Review of a minibinder for the KfrA N-terminal DNA-binding domain-containing protein

The surface covered here is mostly helical. One stretch of the target runs from D14 to E28 and presents F17, L21 and L24, with Q18, E25 and E28 among them. A second runs from W70 to R84 and adds L74 and L80, flanked by the basic residues R77, R81 and R84. The loop residues P50 and S51 lie at the edge, close to R49. It is a greasy strip with charged borders, on a protein from Candidatus Competibacteraceae.

Target sequence: MATHRSHDTGLAPDVAFQLALGVLEASEDLVAHRRPITPHALARQLRARPSGVRPTVPQIQDALAQVQRWRDQLLTRDLLRHRRQLVALCAHIEAEQQRLSEDWVYLTRMLRETDALLHHSLTTPSGPEPLAARATTGDPSALQ

The binder is a 74-residue minibinder that meets this surface with helix 1, helix 3 and its C-terminal loop. In the starting model, binder residues L12, L15, F66, F67 and L70 lie against the nonpolar strip, R14 forms a salt bridge with target E28, and the end of the chain reaches R77 and R84.

Starting design: SKEFIRRSFYALFRLLASTGDEEYLQAAKSIEARFEEAVEESEEEDDDDDDEAELEALLGELERLFFDYLNEDP

Predicted complex (target, then binder):
């Protein structure tokens, strides 16, 4: 039961954080030079630095795991933000679709009412001019 | 050393900059501008202890920003 947390890596939290930053930077250097990221390669790079810190292999492995946890946390947060943006865009599109559907229904009804009025106007006998007074009050351009 | 502080700063900065969060990127860029100004000033003076402390303080600001981002509700 007591094999748990390695107190052999016994670094204060701020020292452990600084080691993780150093491992992050060193790993970027290894990638830039097309070298594999291994605990031994990292140890060599960290040992060459002026700080003189000589972390153990377990301490380097813990720092690598911490860097990976940071990358995973950052990725998860980025994906959640992107998901929220997509959900909002979809909701906006759904609202626009609903508005367009309602407009279509309204305009279709107005078109039918206009057609009915036009039909009555066109079928009125031409002898008398019974609708001429109504036609002069209705701007014909308003029906376009 | 100043070099180690600078390398740590930019490793953390690149990590933060890899996110898509524009608000935090702008905050990090503001800290970077002050960090670069302090680096330029330190190259013109022979007071390494004060320069190193200032650079460490700016790295600490970036670290705080980083942890604030990680702890913010997604």
């Amino acid at each position: 039961m007591a094999t748990h947390r390695s107190h052999d890596t016994g670094l204060a939290p701020d020292v452990a954080f600084q080691l993780a930053l150093g491992v992050l930077e060193a790993s970027e250097d290894l990638v830039a030079h097309r070298r594999p990221i291994t605990p031994h390669a990292l140890a060599r790079q960290l040992r060459a630095r002026p700080s003189g810190v000589r972390p153990t292999v377990p301490q380097i492995q813990d720092a690598l795991a911490q860097v990976q946890r940071w990358r995973d946390q950052l990725l998860t947060r980025d994906l959640l933000r992107h998901r929220r943006q997509l959900v909002a865009l979809c909701a906006h599109i759904e609202a626009e679709q609903q508005r367009l559907s309602e407009d279509w229904v309204y305009l279709t009804r107005m078109l039918r009412e206009t057609d009915a009025l036009l039909h009555h106007s066109l079928t009125t006998p031409s002898g008398p001019e019974p609708l001429a007074a109504r036609a002069t009050t209705g701007d014909p351009s308003a029906l376009q | 050393s100043k070099e180690f502080i600078r390398r740590s700063f930019y490793a953390l900065f690149r990590l933060l900059a890899s996110t898509g969060d524009e608000e935090y990127l702008q905050a990090a860029k503001s800290i970077e501008a002050r960090f670069e100004e302090a680096v330029e000033e330190s190259e013109e003076e022979d007071d390494d202890d004060d320069d190193e402390a200032e650079l460490e303080a700016l790295l600490g600001e970036l670290e705080r920003l980083f942890f604030d981002y990680l702890n913010e509700d997604p």

Nothing has been tested at the bench; the structures and the effects on binding are all model predictions. Each candidate is compared with the parent sequence, meaning the best design so far.

The first candidate carries R7Y and D73V. Binder R7, on helix 1, lies against target E25 but also close to R49, which has the same charge. D73, in the C-terminal loop, makes only slight contact with R77. The pair is predicted to bind far worse, and the parent sequence stays. The model finds no reliable placement for this complex, so its new contacts cannot be read. Tyrosine gives up the positive charge beside acidic E25, a possible cause, but the pairing hides each mutation's share.

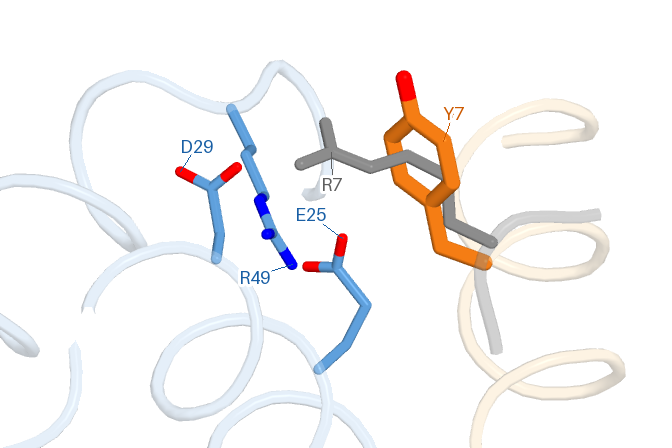
Binder R7Y near target E25, D29 and R49, with the old side chain in gray, the new one in orange and the target's residues in blue. The close-ups each come from a single predicted structure, whose polar contacts are dashed; the text counts only contacts that most of the models share.

Another candidate combines D21N and E63L. D21, in the loop after helix 1, just reaches target R81, while E63, on helix 3, rests against F17. Together the mutations are computed to be strongly unfavorable, and the parent sequence is kept. Again no dependable interface is modelled. Leucine should be chemically at home beside phenylalanine, so the contacts do not explain this result.

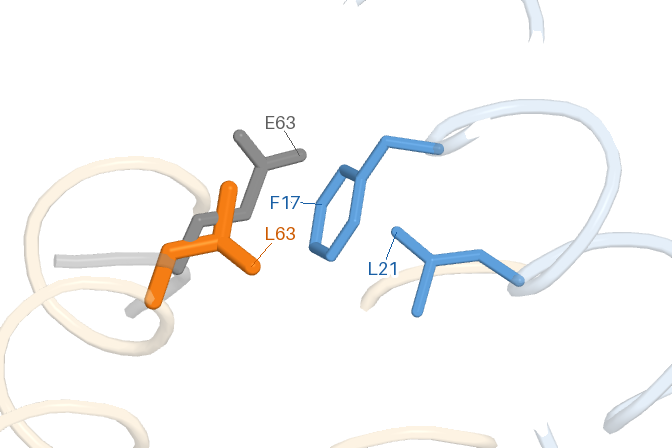
Binder E63L near target F17 and L21.

Y69Q is made alone. Y69, on helix 3, packs against target L74 and R77, and its backbone hydrogen-bonds to R77. The candidate is predicted to bind about as well as the parent sequence, which remains in place. Q69 keeps L74 but loses both contacts with R77. Elsewhere, binder F4 now meets R49 and P50, and F66 meets F17; these gains may offset the loss.

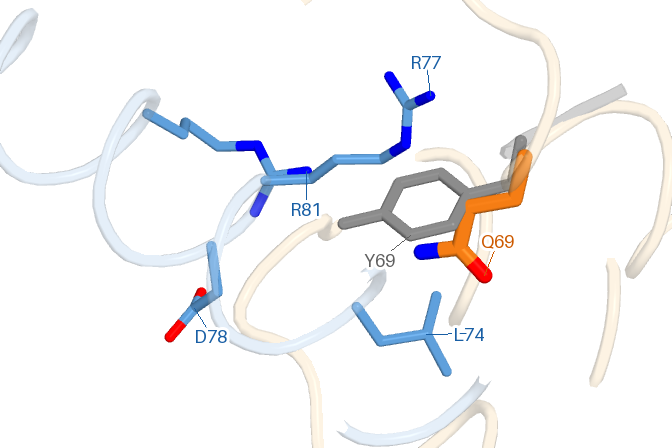
Binder Y69Q near target L74, R77, D78 and R81.

R7F returns to helix 1, where R7 sits between the attraction of target E25 and the repulsion of R49. This single mutation is predicted to bind far more weakly, so it is not carried forward. The model gives no trustworthy pose from which to read contacts. A likely reason is that phenylalanine offers E25 neither a charge nor a hydrogen bond.

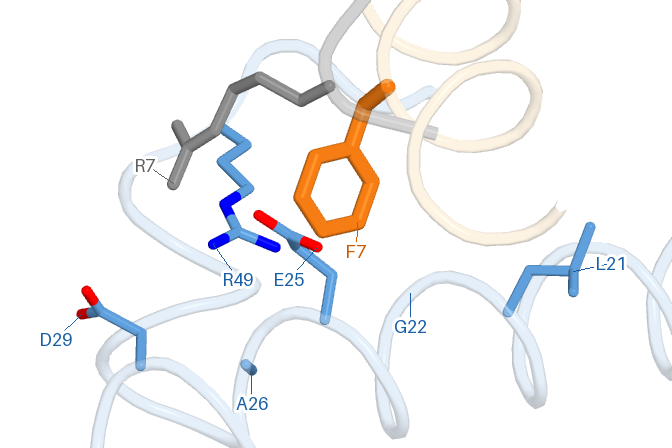
Binder R7F near target L21, G22, E25, A26, D29 and R49.

The candidate with R14M and D21G changes a salt bridge and a light contact: R14, on helix 1, pairs with target E28, and D21 just reaches R81. It is computed to be highly unfavorable, and the parent sequence stands. The new interface is not resolved with confidence. Methionine cannot replace the charge pairing with E28, which may matter here, though D21G changes at the same time.

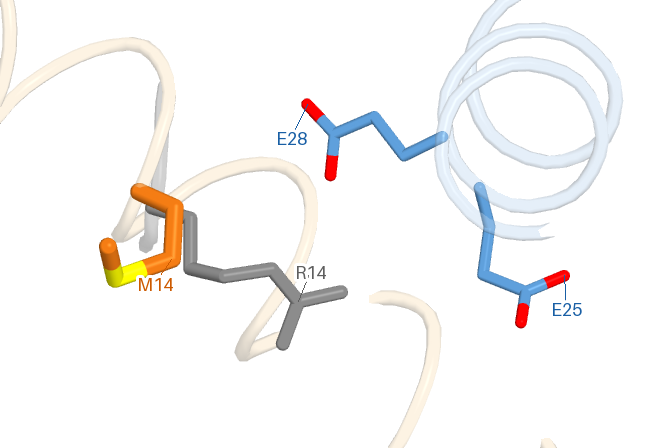
Binder R14M near target E25 and E28.

A11I enlarges a small side chain in the middle of helix 1. A11 packs on target L24 and E25. The mutation is predicted to bind better, and this candidate becomes the parent sequence. I11 now packs on L21 and E25. Nearby, F4 gains Q18, L12 gains F17, and R7 packs on R49 rather than E25; L15 loses its contact with W70, and T19 loses L74. The larger nonpolar side chain probably suits the leucine surface better than alanine does.

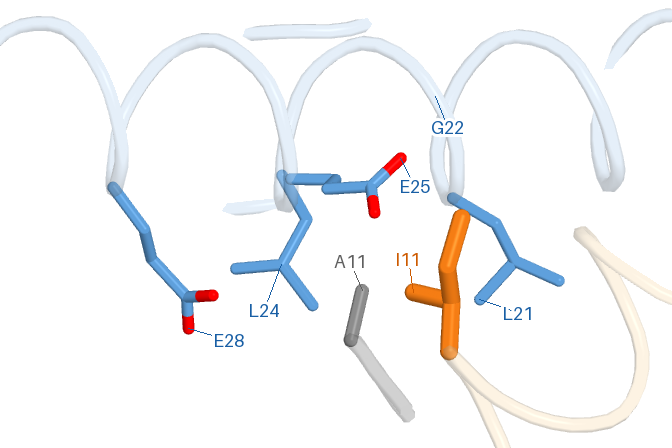
Binder A11I near target L21, G22, L24, E25 and E28.

R7H and E63M are made together on this new parent. R7 now forms a salt bridge with target E25 while packing on like-charged R49, and E63 still lies against F17. The pair is computed to be favorable and is carried forward. H7 hydrogen-bonds to E25, M63 keeps F17, and S8 gains packing on Q18. Histidine, usually less positively charged than arginine, may ease the repulsion from R49 while still serving E25. Neither mutation can be credited separately.

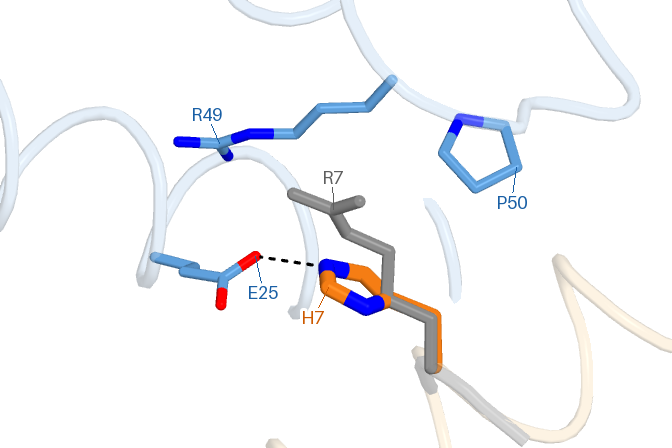
Binder R7H near target E25, R49 and P50.

Y69E tests an acid at the helix 3 position where tyrosine packs on target L74 and R77. It is predicted to bind far worse, and the parent sequence is retained. The backbone of E69 hydrogen-bonds to R77, but the packing on both target residues is gone, and S8 loses Q18. Glutamate's charge is probably a poor match for nonpolar L74, even with a basic residue next to it.

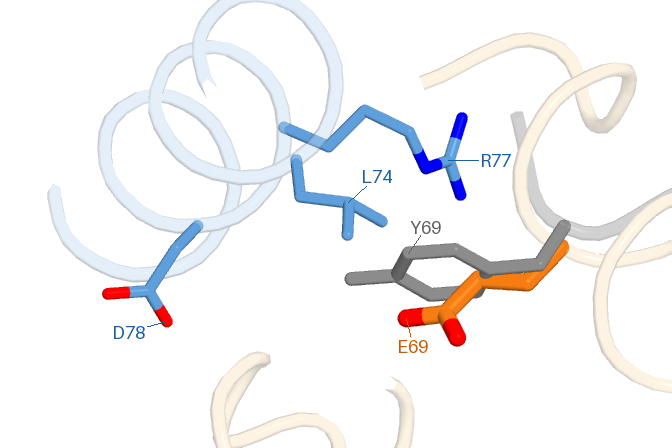
Binder Y69E near target L74, R77 and D78.

I11A and E72A come as a pair. I11 packs on target L21 and E25. E72, in the C-terminal loop, packs on R77, forms a salt bridge with it and hydrogen-bonds to it through its backbone. Binding is predicted to be far weaker, and the parent sequence does not change. A11 packs on L24 and E25, while A72 keeps only the backbone bond. L15 regains W70 and the backbone of L70 bonds to R77, but S8 and L59 lose Q18, and L12 loses F17. Less nonpolar bulk at 11 and no charge at 72 may both contribute; the pair cannot separate them.

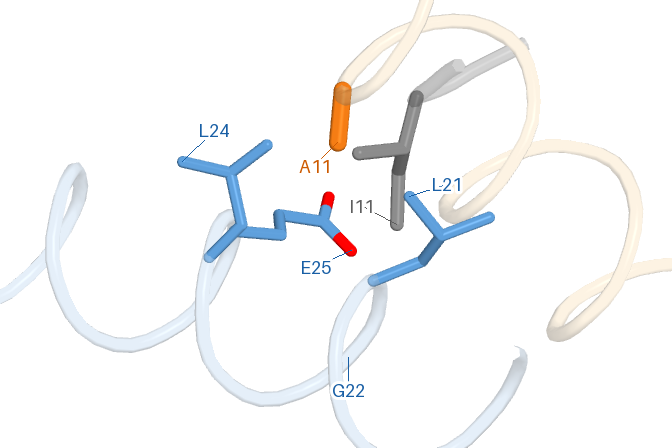
Binder I11A near target L21, G22, L24 and E25.

I11G with E72F alters the same two positions, so the contacts at stake are again those with target L21 and E25, and with R77. The candidate is computed to be very unfavorable and is set aside. No reliable complex is modelled. Glycine has no side chain to cover L21, and phenylalanine cannot form a salt bridge with R77, so either change could plausibly hurt.

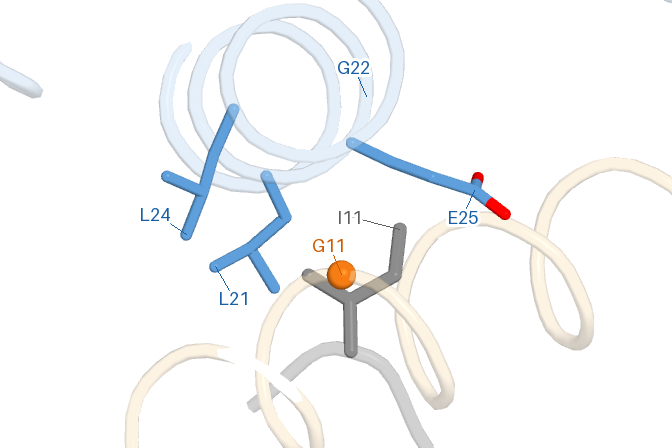
Binder I11G near target L21, G22, L24 and E25.

F67Q and E72S alter helix 3 and the C-terminal loop. F67 packs on target F17, and E72 holds R77 by its salt bridge, packing and backbone hydrogen bond. This candidate is predicted to bind more tightly and becomes the parent sequence. Q67 still packs on F17. S72 keeps the backbone bond to R77 and adds one from its side chain, while M63 gains Q18 and P74 gains R77. Serine's small polar side chain seems able to stand in for the lost charge, though the benefit belongs to the pair.

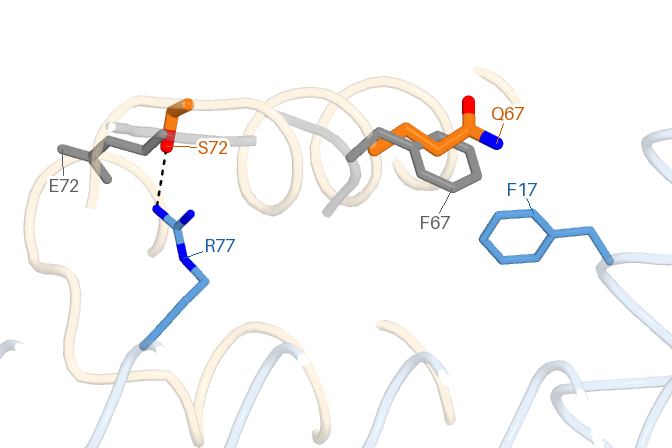
Binder F67Q and E72S near target F17 and R77.

M63K and L70T both fall on helix 3. M63 packs on target F17 and Q18; L70 packs on Q73 and hydrogen-bonds to R77 through its backbone. The pair is predicted to bind far worse, leaving the parent sequence as it is. K63 forms a salt bridge with D14 and keeps F17, while T70 keeps only its backbone bond. L15 gains W70, but F4 and L59 lose Q18, and Q67 loses F17. The new charge pair apparently does not make up for the lost packing.

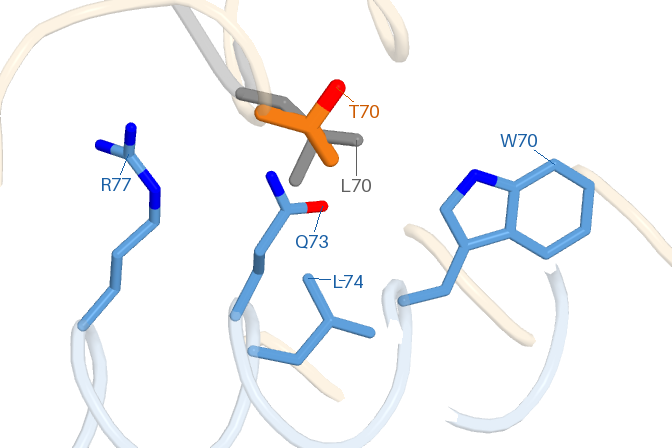
Binder L70T near target W70, Q73, L74 and R77.

L59E is paired with S72N. L59, on helix 3, packs on target Q18, and S72 hydrogen-bonds to R77 through both backbone and side chain. The result is computed to be strongly unfavorable, and the parent sequence holds. E59 hydrogen-bonds to Q18, but N72 retains only the backbone bond. M63 loses Q18, F66 loses L74, and Q67 loses F17. The polar exchange at 59 may not repay this lost packing, though S72N is also involved.

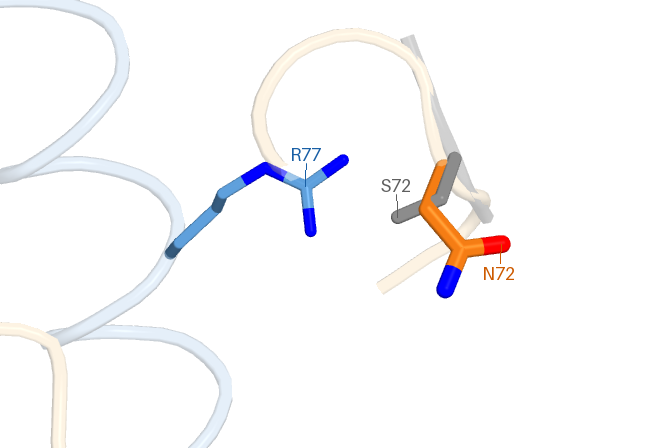
Binder S72N near target R77.

L12Q and S72G follow. L12, on helix 1, packs on target F17 and L21, while S72 makes its two kinds of hydrogen bond to R77. The candidate is predicted to bind far more weakly and is not kept. Its interface cannot be placed with confidence. Glutamine is a polar partner for two nonpolar residues, and glycine has no side chain to bond with R77; the pair does not show which matters more.

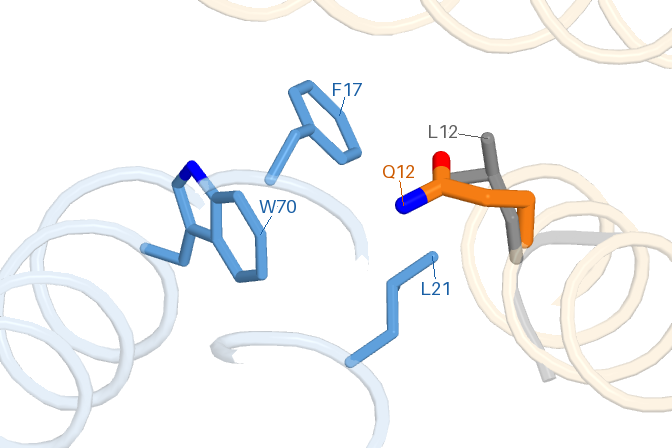
Binder L12Q near target F17, L21 and W70, with the variant laid onto the earlier design's pose.

L12I and L70I change only the shape of two nonpolar side chains. L12 covers target F17 and L21; L70 packs on Q73 and bonds to R77 through its backbone. The pair is predicted to bind worse, so the parent sequence remains. I12 keeps both contacts, and I70 keeps its own and adds L74. M63 gains D14, but S8 loses its hydrogen bond to Q18, L15 loses L74, and L59 loses Q18. The mutated positions do not explain the decline; the losses around them may.

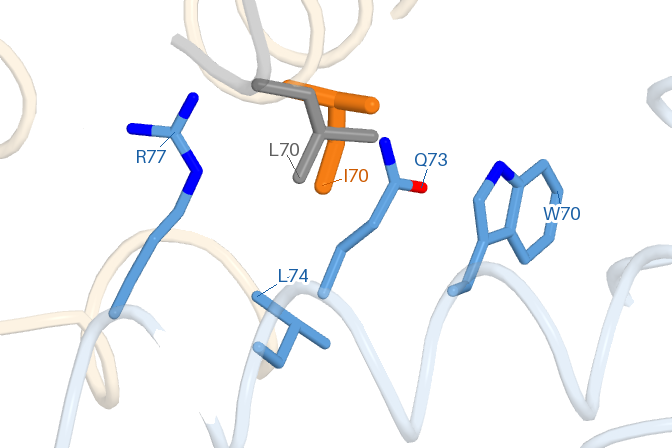
Binder L70I near target W70, Q73, L74 and R77.

S8L and P74T change opposite ends of the binder. S8 packs on target Q18 and hydrogen-bonds to it; P74 packs on R77 and L80, with a backbone hydrogen bond to R84. Predicted binding is about level with the parent sequence, which is kept. L8 packs on Q18 and L21, while T74 makes only slight contact with R77, L80 and R84. E56 gains a hydrogen bond to Q18 and M63 gains D14, but F4 and M63 lose Q18, and Y69 loses L74. Leucine's added nonpolar contact may balance the weaker hold at 74.

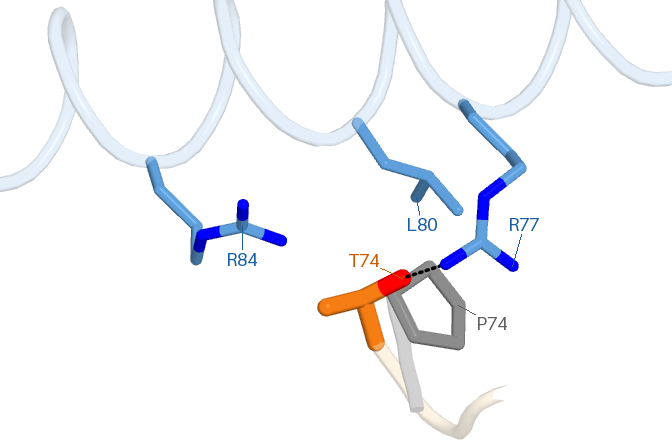
Binder P74T near target R77, L80 and R84.

I11A now appears alone, removing the isoleucine that packs on target L21 and E25. It is computed to be unfavorable, and the parent sequence is unchanged. A11 makes only light contact with those two residues. E3 gains P50, L15 gains W70 and M63 gains D14, while S8 loses its hydrogen bond to Q18, M63 loses Q18, and F66 loses L74. Alanine is probably too small to cover this nonpolar patch well.

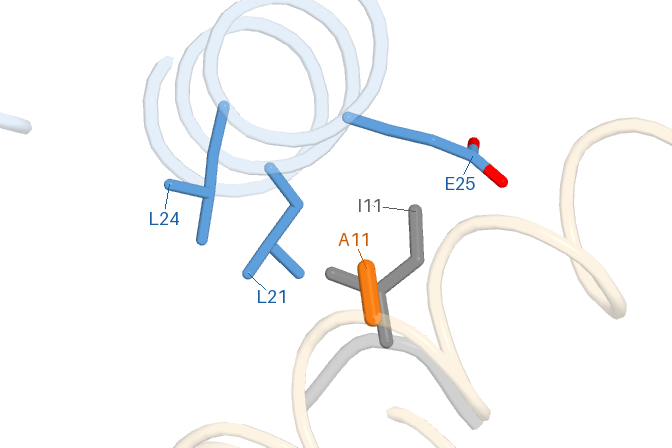
Binder I11A near target L21, L24 and E25.

D21S and D73P replace two loop acids. D21 has no steady contact with the target in this parent, and D73 only brushes R77. The pair is predicted to bind about equally well, and the parent sequence is retained. S21 also lacks a steady contact, while the backbone of P73 hydrogen-bonds to R77. With so little contact at either position beforehand, a small effect is unsurprising.

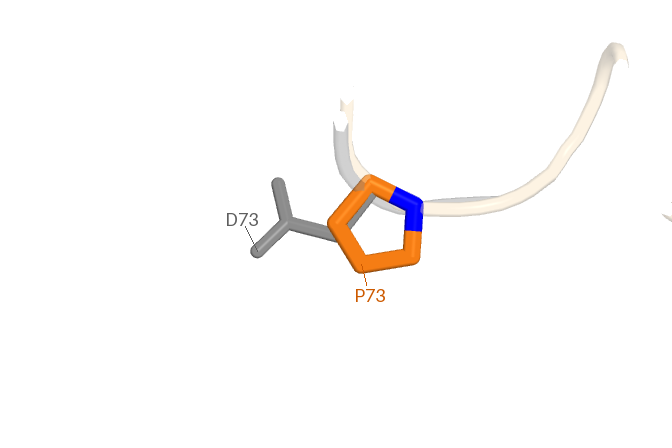
Binder D73P, with no target residue close enough to be drawn.

I11H places a polar ring where isoleucine packs on target L21 and E25. It is predicted to bind worse and does not replace the parent sequence. H11 touches L21, L24 and E25, more residues than before. M63 gains D14 and L70 gains W70, but F4 loses Q18, S8 loses its hydrogen bond to Q18, and Y69 loses L74. Histidine's polarity is probably less suited to the leucines than isoleucine's nonpolar side chain.

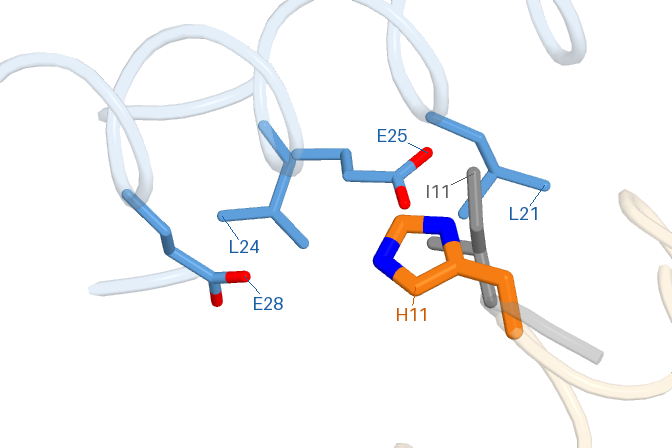
Binder I11H near target L21, L24, E25 and E28.

The best design is therefore the parent sequence that emerged from F67Q and E72S. It carries R7H, A11I, E63M, F67Q and E72S, is predicted to bind far better than the starting design, and has a confidently modelled interface.

Final design: SKEFIRHSFYILFRLLASTGDEEYLQAAKSIEARFEEAVEESEEEDDDDDDEAELEALLGELMRLFQDYLNSDP

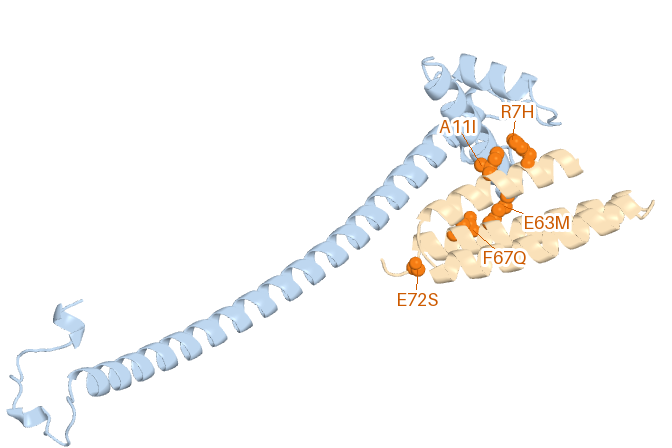
The whole final complex, with the target in pale blue, the binder in pale orange and the side chains that differ from the start as orange spheres.

For this target, the predictions favor a nonpolar core with selective polar contacts around it. On helix 1, position 11 is the clearest case: isoleucine is preferred to alanine and histidine against L21 and E25, and glycine fares badly in a pair. Leucines at 12 and 15 cover F17, L21, L24 and L74. Glutamine and isoleucine at 12 both appear in weaker pairs, so leucine is the safer choice there.

Position 7 needs a side chain that can satisfy E25 near R49. Histidine does so in the best design, although its gain is shared with E63M; phenylalanine alone is strongly disfavored. R14 is worth keeping opposite E28, with the caution that its replacement was tested only in a pair.

On helix 3, methionine at 63 suits F17 and Q18, F66 covers W70 and L74, and leucines at 59 and 70 add packing on Q18 and Q73. Polar replacements at 59, 63 and 70 occur only in weaker pairs, so the individual penalties are uncertain. At 69, tyrosine works well and glutamine was tolerated in the starting design, but glutamate is to be avoided.

At the C-terminal end, R77 favors hydrogen-bonding partners. Serine at 72 supplies them from both backbone and side chain; alanine, phenylalanine, asparagine and glycine there all come in much weaker pairs, without proof that position 72 is to blame. Positions 8, 21, 73 and 74 look more forgiving in the combinations tested late in the work. Above all, the predictions advise against trading nonpolar cover over F17, L21 and L74 for a new charge or hydrogen bond at the rim.